# Side-chain replacements in a minibinder against a YdgH/BhsA/McbA-like protein

The starting design was a helical minibinder of 93 residues, modelled against a YdgH/BhsA/McbA-like domain-containing protein.

Target sequence: MKNVKTLIAAIALSTLSFGSFAAQEVTSAPAGQERIGVVSATTNSSNLSDLQDQLAAKADAANASSYRIISAGGNDTLSGNAELYK

Starting binder sequence: SNYHLTLGEALDILQEGKDIKVVIDYIERLIKDDKNAANILLFTKNVLEDGLYSKEILKAIIVALSSFKVKNPNIRKDIEEYRKKAKVALAQL

The two are predicted to dock like this:
């Protein structure tokens, strides 16, 4: 399996703006980063991309470098959790 | 079975190249409850984006996505989109 985080992050990187980077979505806990918490989101839209966007926004607000979605569920109301790393 | 992998653990097993039978069992368990559709959709998205699949994993995903009876139109749309993507990926192997 390839470590996609290393390759894609190098290309997509680094609009360094003051105060924040956009946290990178990853599929595995990244080497060299520590787990700093979990965030949760719920959406009534039943729209998976809305759930993903909300989790990403919460990872950004927590100043995470990356996050991984570790659960999702529901029907008309979708909920999910993301693990945060920095 | 009473083993409960999380989405993250299932991806870890695939990333490490371990015995994929555990991941197949995880996928097959998810289809037992329509509330798991979002879980399998996110699993599928990550598997396809990172290339974390074999023919066996893709076939299990396609079966799972074809099995959900969720009526919600947004979830139905995502199921069809990812089922098609999984079929395209399978055809290339």
């Amino acid at each position: 399996m390839k470590n996609v985080k290393t390759l894609i992050a190098a290309i997509a990187l680094s609009t360094l703006s003051f105060g924040s980077f956009a946290a990178q979505e990853v599929t595995s806990a990244p080497a060299g980063q520590e787990r700093i918490g979990v965030v949760s989101a719920t959406t009534n839209s039943s729209n998976l991309s809305d759930l993903q966007d909300q989790l990403a926004a919460k990872a950004d607000a927590a100043n995470a470098s990356s996050y991984r979605i570790i659960s999702a569920g529901g029907n008309d109301t979708l909920s999910g959790n993301a693990e945060l790393y920095k | 079975s009473n083993y409960h992998l999380t989405l993250g653990e299932a991806l870890d097993i695939l990333q490490e190249g371990k015995d994929i039978k555990v991941v197949i069992d995880y996928i097959e368990r998810l289809i037992k409850d329509d509330k798991n559709a979002a879980n399998i959709l996110l699993f599928t998205k990550n598997v396809l984006e990172d290339g974390l699949y074999s023919k066996e994993i893709l076939k299990a995903i396609i079966v799972a996505l074809s099995s959900f009876k969720v009526k919600n139109p947004n979830i139905r749309k995502d199921i069809e989109e990812y089922r098609k993507k999984a079929k395209v990926a399978l055809a290339q192997l």

The binder lay against a target strand and the loops nearby. In its first helix, Leu7 packed on target Ile70, while Asp12 and the backbone of Gly8 bonded to target Arg68. In its third helix, Lys35 and Ala38 met target Gly74 and Ala72, and Leu42 rested on target Leu48, Gln52 and Ile69. Binder Lys45 paired with target Glu25, and binder Asn46 and Asp50 reached target Thr27. Further along, binder Asn72, Asn74 and Ile75 lay against the patch around target Ser46, Asp76 and Leu78.

All structures and binding effects here are unmeasured predictions and may be mistaken. Each candidate was built from the best design so far, called the reference, and its replacements were kept only if it improved on that design.

## T6N

T6N gave a large predicted gain and became the reference. Threonine and asparagine at this binder loop position both only grazed target Ile70. Elsewhere, the binder lost its Lys45 salt bridge and Asn46 packing, so the contacts did not explain the gain.

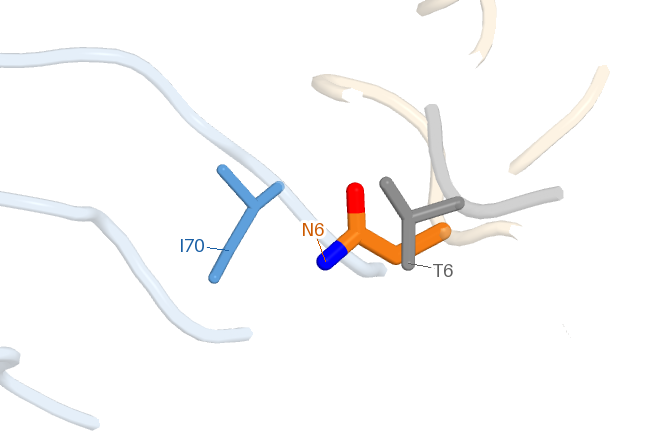
T6N beside target Ile70, with the old side chain gray, the new one orange and target residues blue. The close-ups each come from a single predicted structure, whose polar contacts are dashed; the description keeps to bonds found in a majority of the models.

## D12S, L42M and I75L

With D12S, L42M and I75L, predicted binding was much weaker. Binder Ser12 offered target Arg68 a hydrogen bond in place of a salt bridge. Met42 kept target Gln52 and Ile69 but lost Leu48, and Leu75 packed on target Asn75 instead of Leu78. Losing either the charge pair or the hydrophobic packing could have been costly.

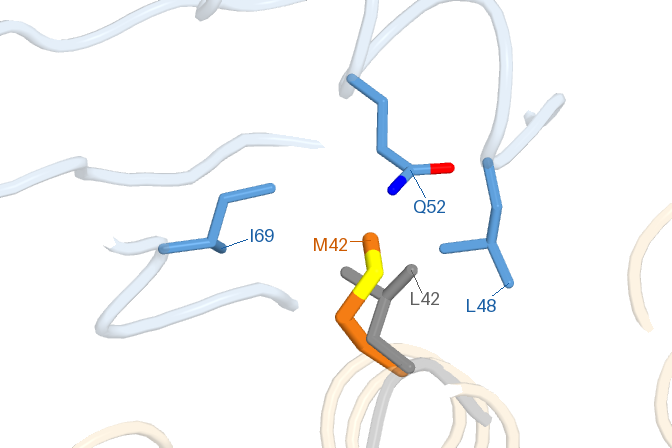
L42M with target Leu48, Gln52 and Ile69, the old binder overlaid on the new pose.

## K35L, N39R and N74D

K35L, N39R and N74D brought a large predicted loss. No reliable pose emerged, so the new contacts were unknown. In the reference, binder Lys35, Asn39 and Asn74 had hydrogen-bonded to target Gly74, Ala72 and Ser46, respectively, so three attachment points had changed at once.

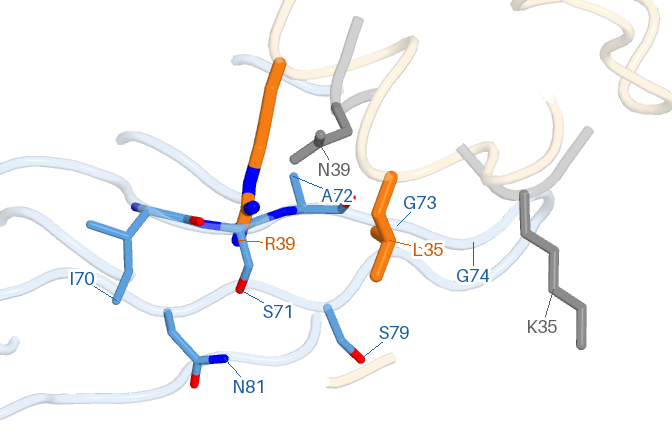
K35L and N39R overlaid on the earlier pose, near target Ile70 through Gly74.

## D34Q, K45H and V70T

The modelled interaction got weaker with D34Q, K45H and V70T. Binder Gln34 and His45 lost the light contacts of their predecessors, although Thr70 gained a hydrogen bond to target Asn75. Binder Lys35 and Ile75 also stopped packing on target Gly74 and Leu78, which may have outweighed the new bond.

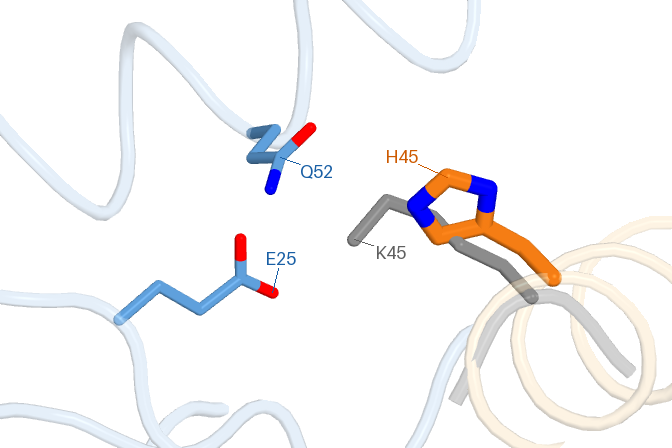
K45H with target Glu25 and Gln52.

## L7F

L7F was predicted to destabilize the complex greatly. Binder Leu7 had both packed on target Ile70 and made a backbone hydrogen bond with it. Phenylalanine spread across target Ile69, Ile70 and Ser71, but that bond disappeared. The rigid ring may have fitted poorly so close to the strand.

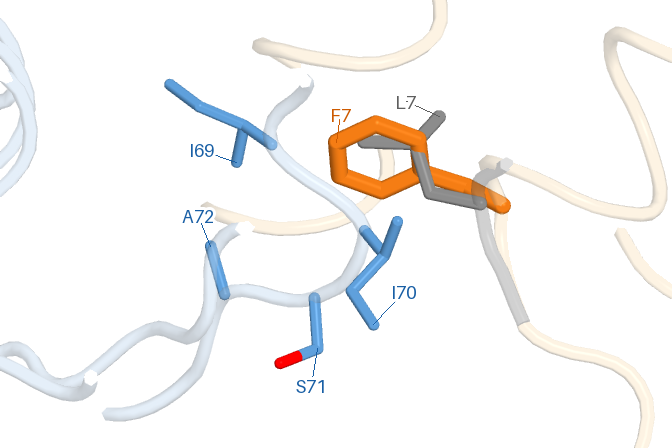
L7F with target Ile69, Ile70, Ser71 and Ala72.

## N39I

The predicted effect of N39I was negative. Binder Asn39, in the third helix, had hydrogen-bonded to the backbone of target Ala72. Isoleucine packed on target Ser71 and Ala72, but its hydrocarbon side chain could not make that bond, probably leaving a backbone group without a partner.

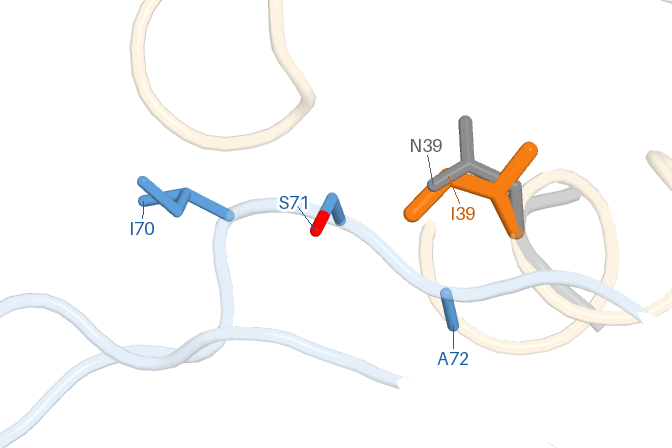
N39I with target Ile70, Ser71 and Ala72.

## N39L, L42T and N72H

Together, N39L, L42T and N72H produced a predicted loss. Binder Leu39 gave up the bond to target Ala72, and the smaller Thr42 reached only target Ile69. His72 packed on target Ser46 and Asp76, where asparagine had made hydrogen bonds. The return of binder Lys45's salt bridge to target Glu25 apparently did not compensate.

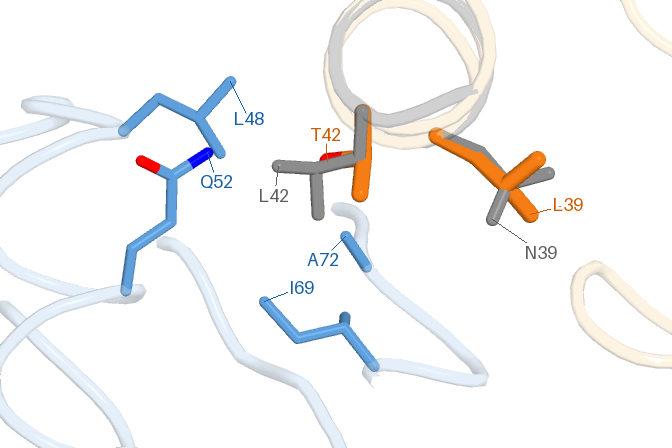
L42T and N39L with target Leu48, Gln52, Ile69 and Ala72, the old binder overlaid on the new pose.

## L7Y, A38N and I75L

Predicted binding became far weaker with L7Y, A38N and I75L, and the binder could not be placed with confidence. The original residues had packed on target Ile70, Ala72 and Leu78, respectively. The larger, more polar tyrosine and asparagine may have suited those nonpolar contacts poorly.

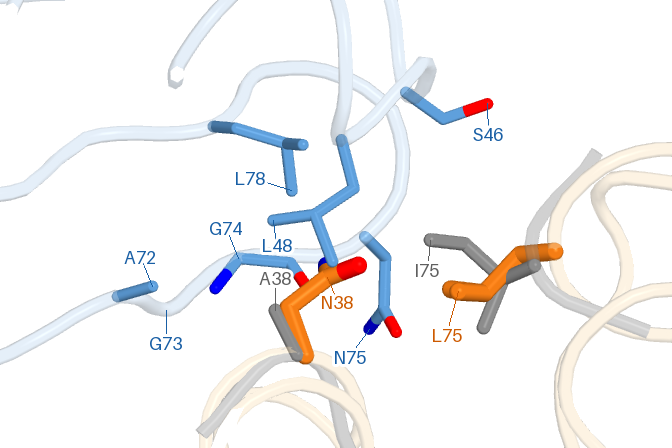
A38N and I75L near target Leu48, Ala72 and Leu78.

## L41M, D50E and D78N

L41M, D50E and D78N were predicted to stabilize the complex, and all three entered the reference. Binder Glu50 preserved aspartate's hydrogen bond and packing with target Thr27. Met41 touched target Leu48 less than leucine had, while Asn78 brushed it as before. Binder Ile75 gained packing on target Ser46, but these small shifts identified no clear cause.

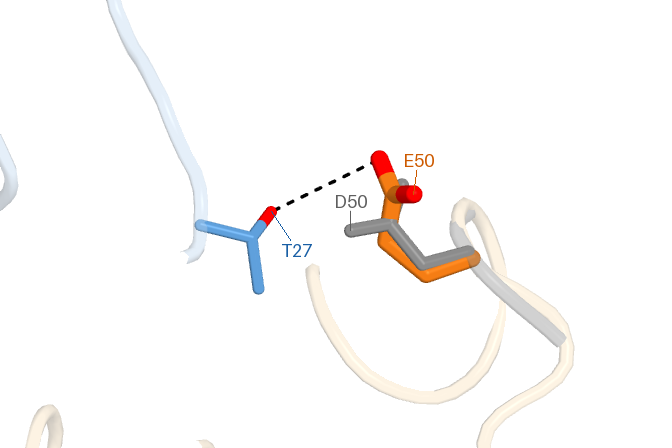
D50E with target Thr27.

## D12G

D12G caused a large predicted loss. Glycine removed the carboxylate that had paired with target Arg68 and made no lasting contact of its own. Because this replacement came alone, it supported a role for the salt bridge, although glycine may also have loosened the binder's first helix.

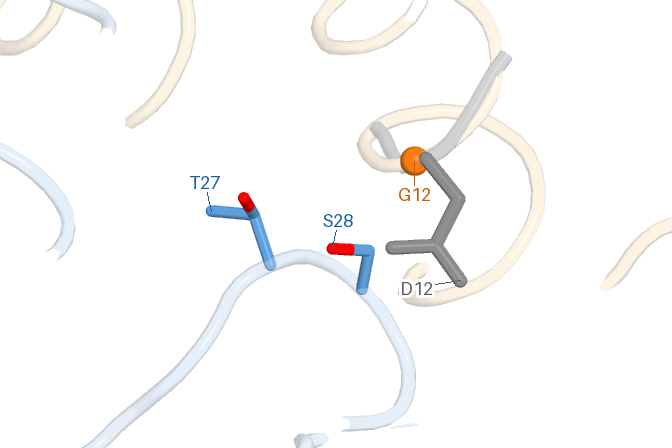
D12G with target Thr27 and Ser28, the old binder overlaid on the new pose.

## E9S, D34G and L42I

For E9S, D34G and L42I, the predicted effect was strongly negative. Binder position 9 stayed clear of the target, and Gly34 only skimmed target Asn75. Ile42 kept target Leu48 and Ile69 but lost Gln52. Binder Lys35 lost its packing and Asn39 a backbone bond, perhaps because glycine and branched isoleucine, both less helix-friendly, unsettled the third helix.

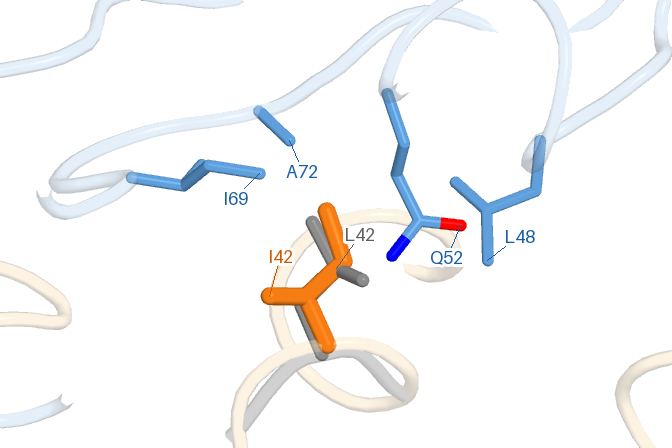
L42I with target Leu48, Gln52, Ile69 and Ala72.

## L7A, N39H and N74D

L7A, N39H and N74D weakened the modelled interaction. Binder Ala7 retained its contacts with target Ile70, and His39 kept the bonds to target Ala72 while adding packing on Ser71. Asp74 still bonded to target Ser46 but no longer to Asn47. Binder Leu42 also left target Leu48 and Gln52, so reduced packing may have contributed.

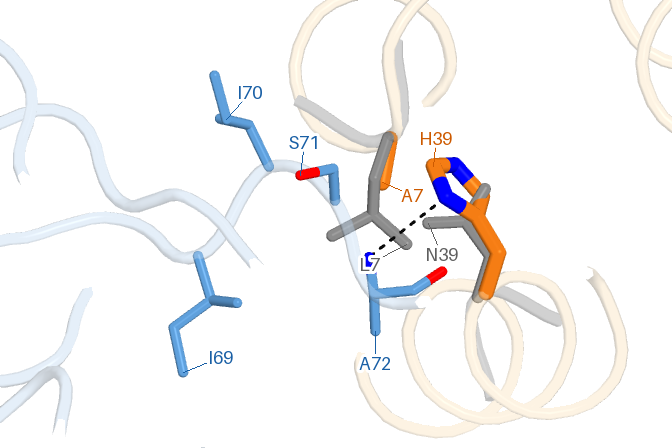
N39H and L7A with target Ile69, Ile70, Ser71 and Ala72.

## K35P

A large predicted loss followed K35P. Binder Lys35 had packed on target Gly74 and bonded to it backbone to backbone; proline did neither. Binder Asn39, Asn72 and Asn74 lost hydrogen bonds too. Proline has no amide hydrogen and restricts the backbone, which plausibly disturbed this whole stretch of the interface.

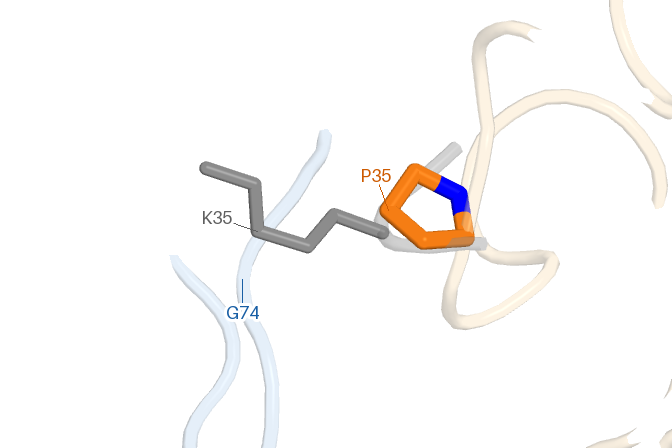
K35P with target Gly74.

## L7M, K45R and E49A

Predicted binding was stronger with L7M, K45R and E49A, and this candidate became the reference. Flexible Met7 retained the packing and backbone bond with target Ile70. Binder Arg45 formed a salt bridge with target Glu25, which lysine had been only brushing, while position 49 stayed out of contact. The charge pair was a plausible contributor, though it was not tested alone.

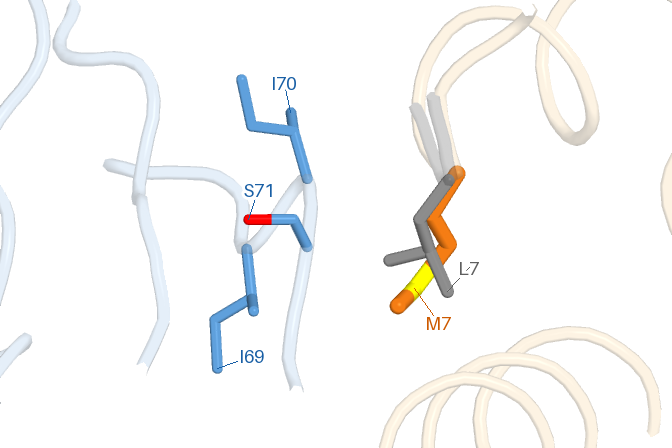
L7M with target Ile69, Ile70 and Ser71, the old binder overlaid on the new pose.

## M7F, N46D and N72D

M7F, N46D and N72D were predicted to destabilize the complex. Binder Phe7 spread over target Ile69 through Ser71 and kept its backbone bond. Asp46 sat near target Glu25, and Asp72 faced target Asp76, to which asparagine had hydrogen-bonded. Both placed negative charges together, so repulsion probably played a part.

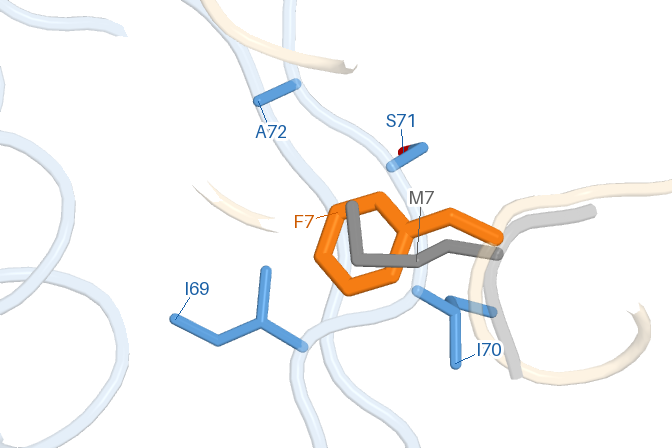
M7F with target Ile69, Ile70, Ser71 and Ala72.

## Q15K, L42F and E50T

Q15K, L42F and E50T left predicted binding about the same, and the reference stayed. Binder Lys15 hydrogen-bonded to target Thr27 and Ser28, which glutamine had only grazed. Phe42 added target Ala72 to its packing on Leu48 and Ile69, while Thr50 lost hold of target Thr27. These effects may have cancelled.

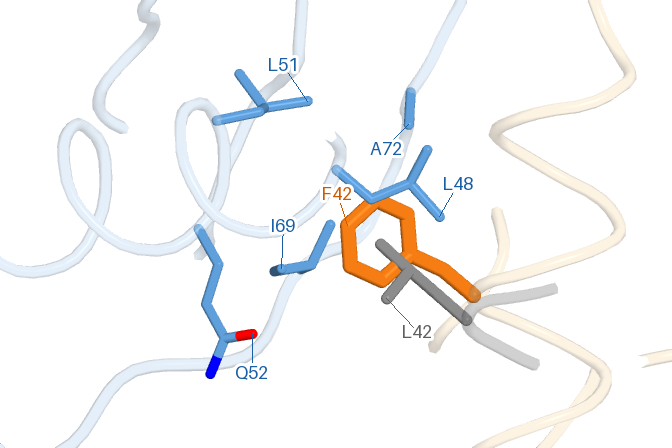
L42F with target Leu48, Leu51, Gln52, Ile69 and Ala72.

## A38S, R45Y and V70I

The modelled interaction got much weaker with A38S, R45Y and V70I, and the binder shifted position. Ser38 still packed on target Ala72, but neutral Tyr45 lost the salt bridge to target Glu25, and binder Ile70 lost valine's faint contact with target Asn75. The missing charge pair was one possible cause, but the shift complicated any attribution.

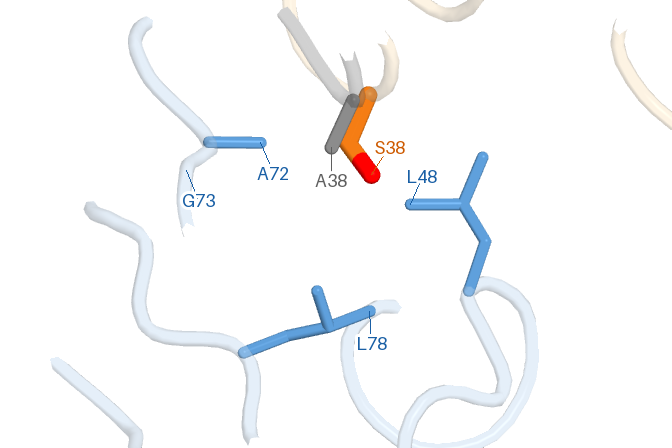
A38S with target Leu48, Ala72, Gly73 and Leu78.

## D34S, K35R and K55H

The predicted effect of D34S, K35R and K55H was essentially neutral, so they were not kept. Binder Arg35 preserved lysine's packing and backbone bond with target Gly74, as might be expected of another long, basic residue. Ser34 lost only a glancing contact with target Asn75, and position 55 remained away from the target.

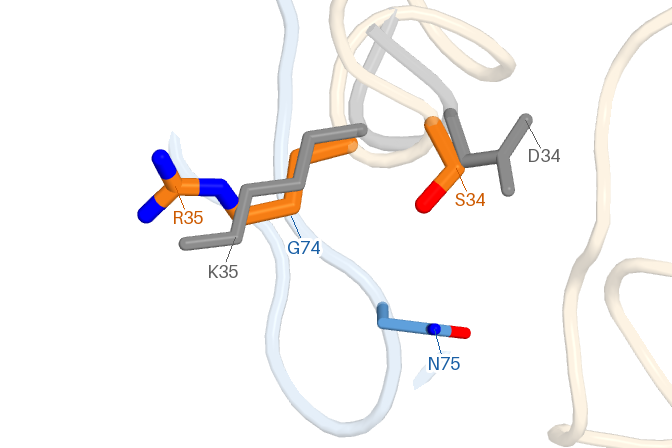
K35R and D34S with target Gly74 and Asn75.

## M7F

On its own, M7F gave a predicted loss. The ring again covered target Ile69 through Ser71, while binder Leu42 lost its packing on Ile69. The backbone bond to target Ile70 survived, so breaking it could not be the general explanation for phenylalanine's cost. An awkward fit along the strand was consistent with every phenylalanine candidate at this position.

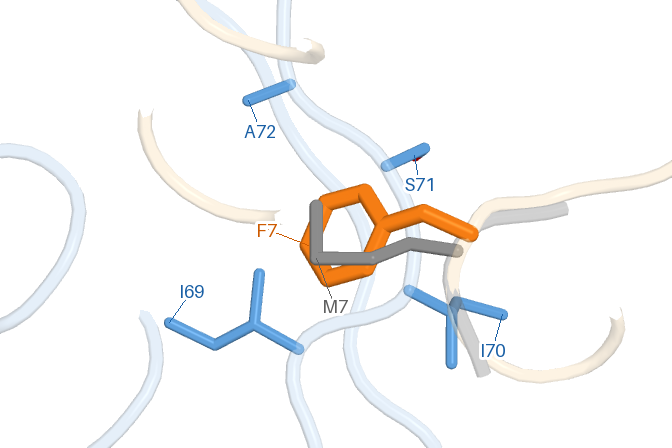
M7F beside target Ile69, Ile70, Ser71 and Ala72.

## What the target asks of a binder

The best design carried T6N, L7M, L41M, K45R, E49A, D50E and D78N. Its predicted binding was far stronger than that of the starting design, and its interface was modelled with confidence.

Final binder sequence: SNYHLNMGEALDILQEGKDIKVVIDYIERLIKDDKNAANIMLFTRNVLAEGLYSKEILKAIIVALSSFKVKNPNIRKNIEEYRKKAKVALAQL

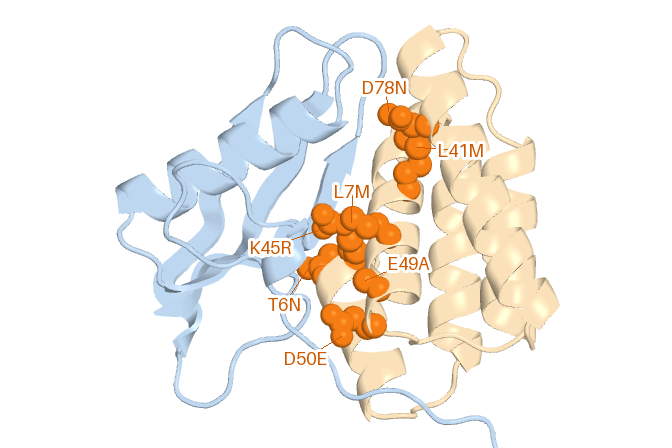
The final complex, with the target pale blue, the binder pale orange and the replaced side chains as orange spheres.

Along the target strand, the predictions favored leucine or methionine at binder position 7 against target Ile70, and aspartate at 12 opposite target Arg68. They also favored Asn39 for bonding to the backbone of target Ala72, and lysine or arginine at 35 against target Gly74. Asn6 was strongly favored over threonine, for reasons the contacts did not reveal.

Evidence from combined replacements was less direct. It pointed to a small Ala38, leucine or possibly phenylalanine at 42 over target Leu48 and Ile69, and Arg45 opposite target Glu25. It also supported a hydrogen-bonding partner for target Thr27 at 50, and neutral asparagines at 72 and 74 near target Ser46.

The predictions argued against aromatic rings at binder position 7, glycine at 12, proline at 35, aliphatic residues at 39 and, more tentatively, negative charges beside target Glu25 or Asp76.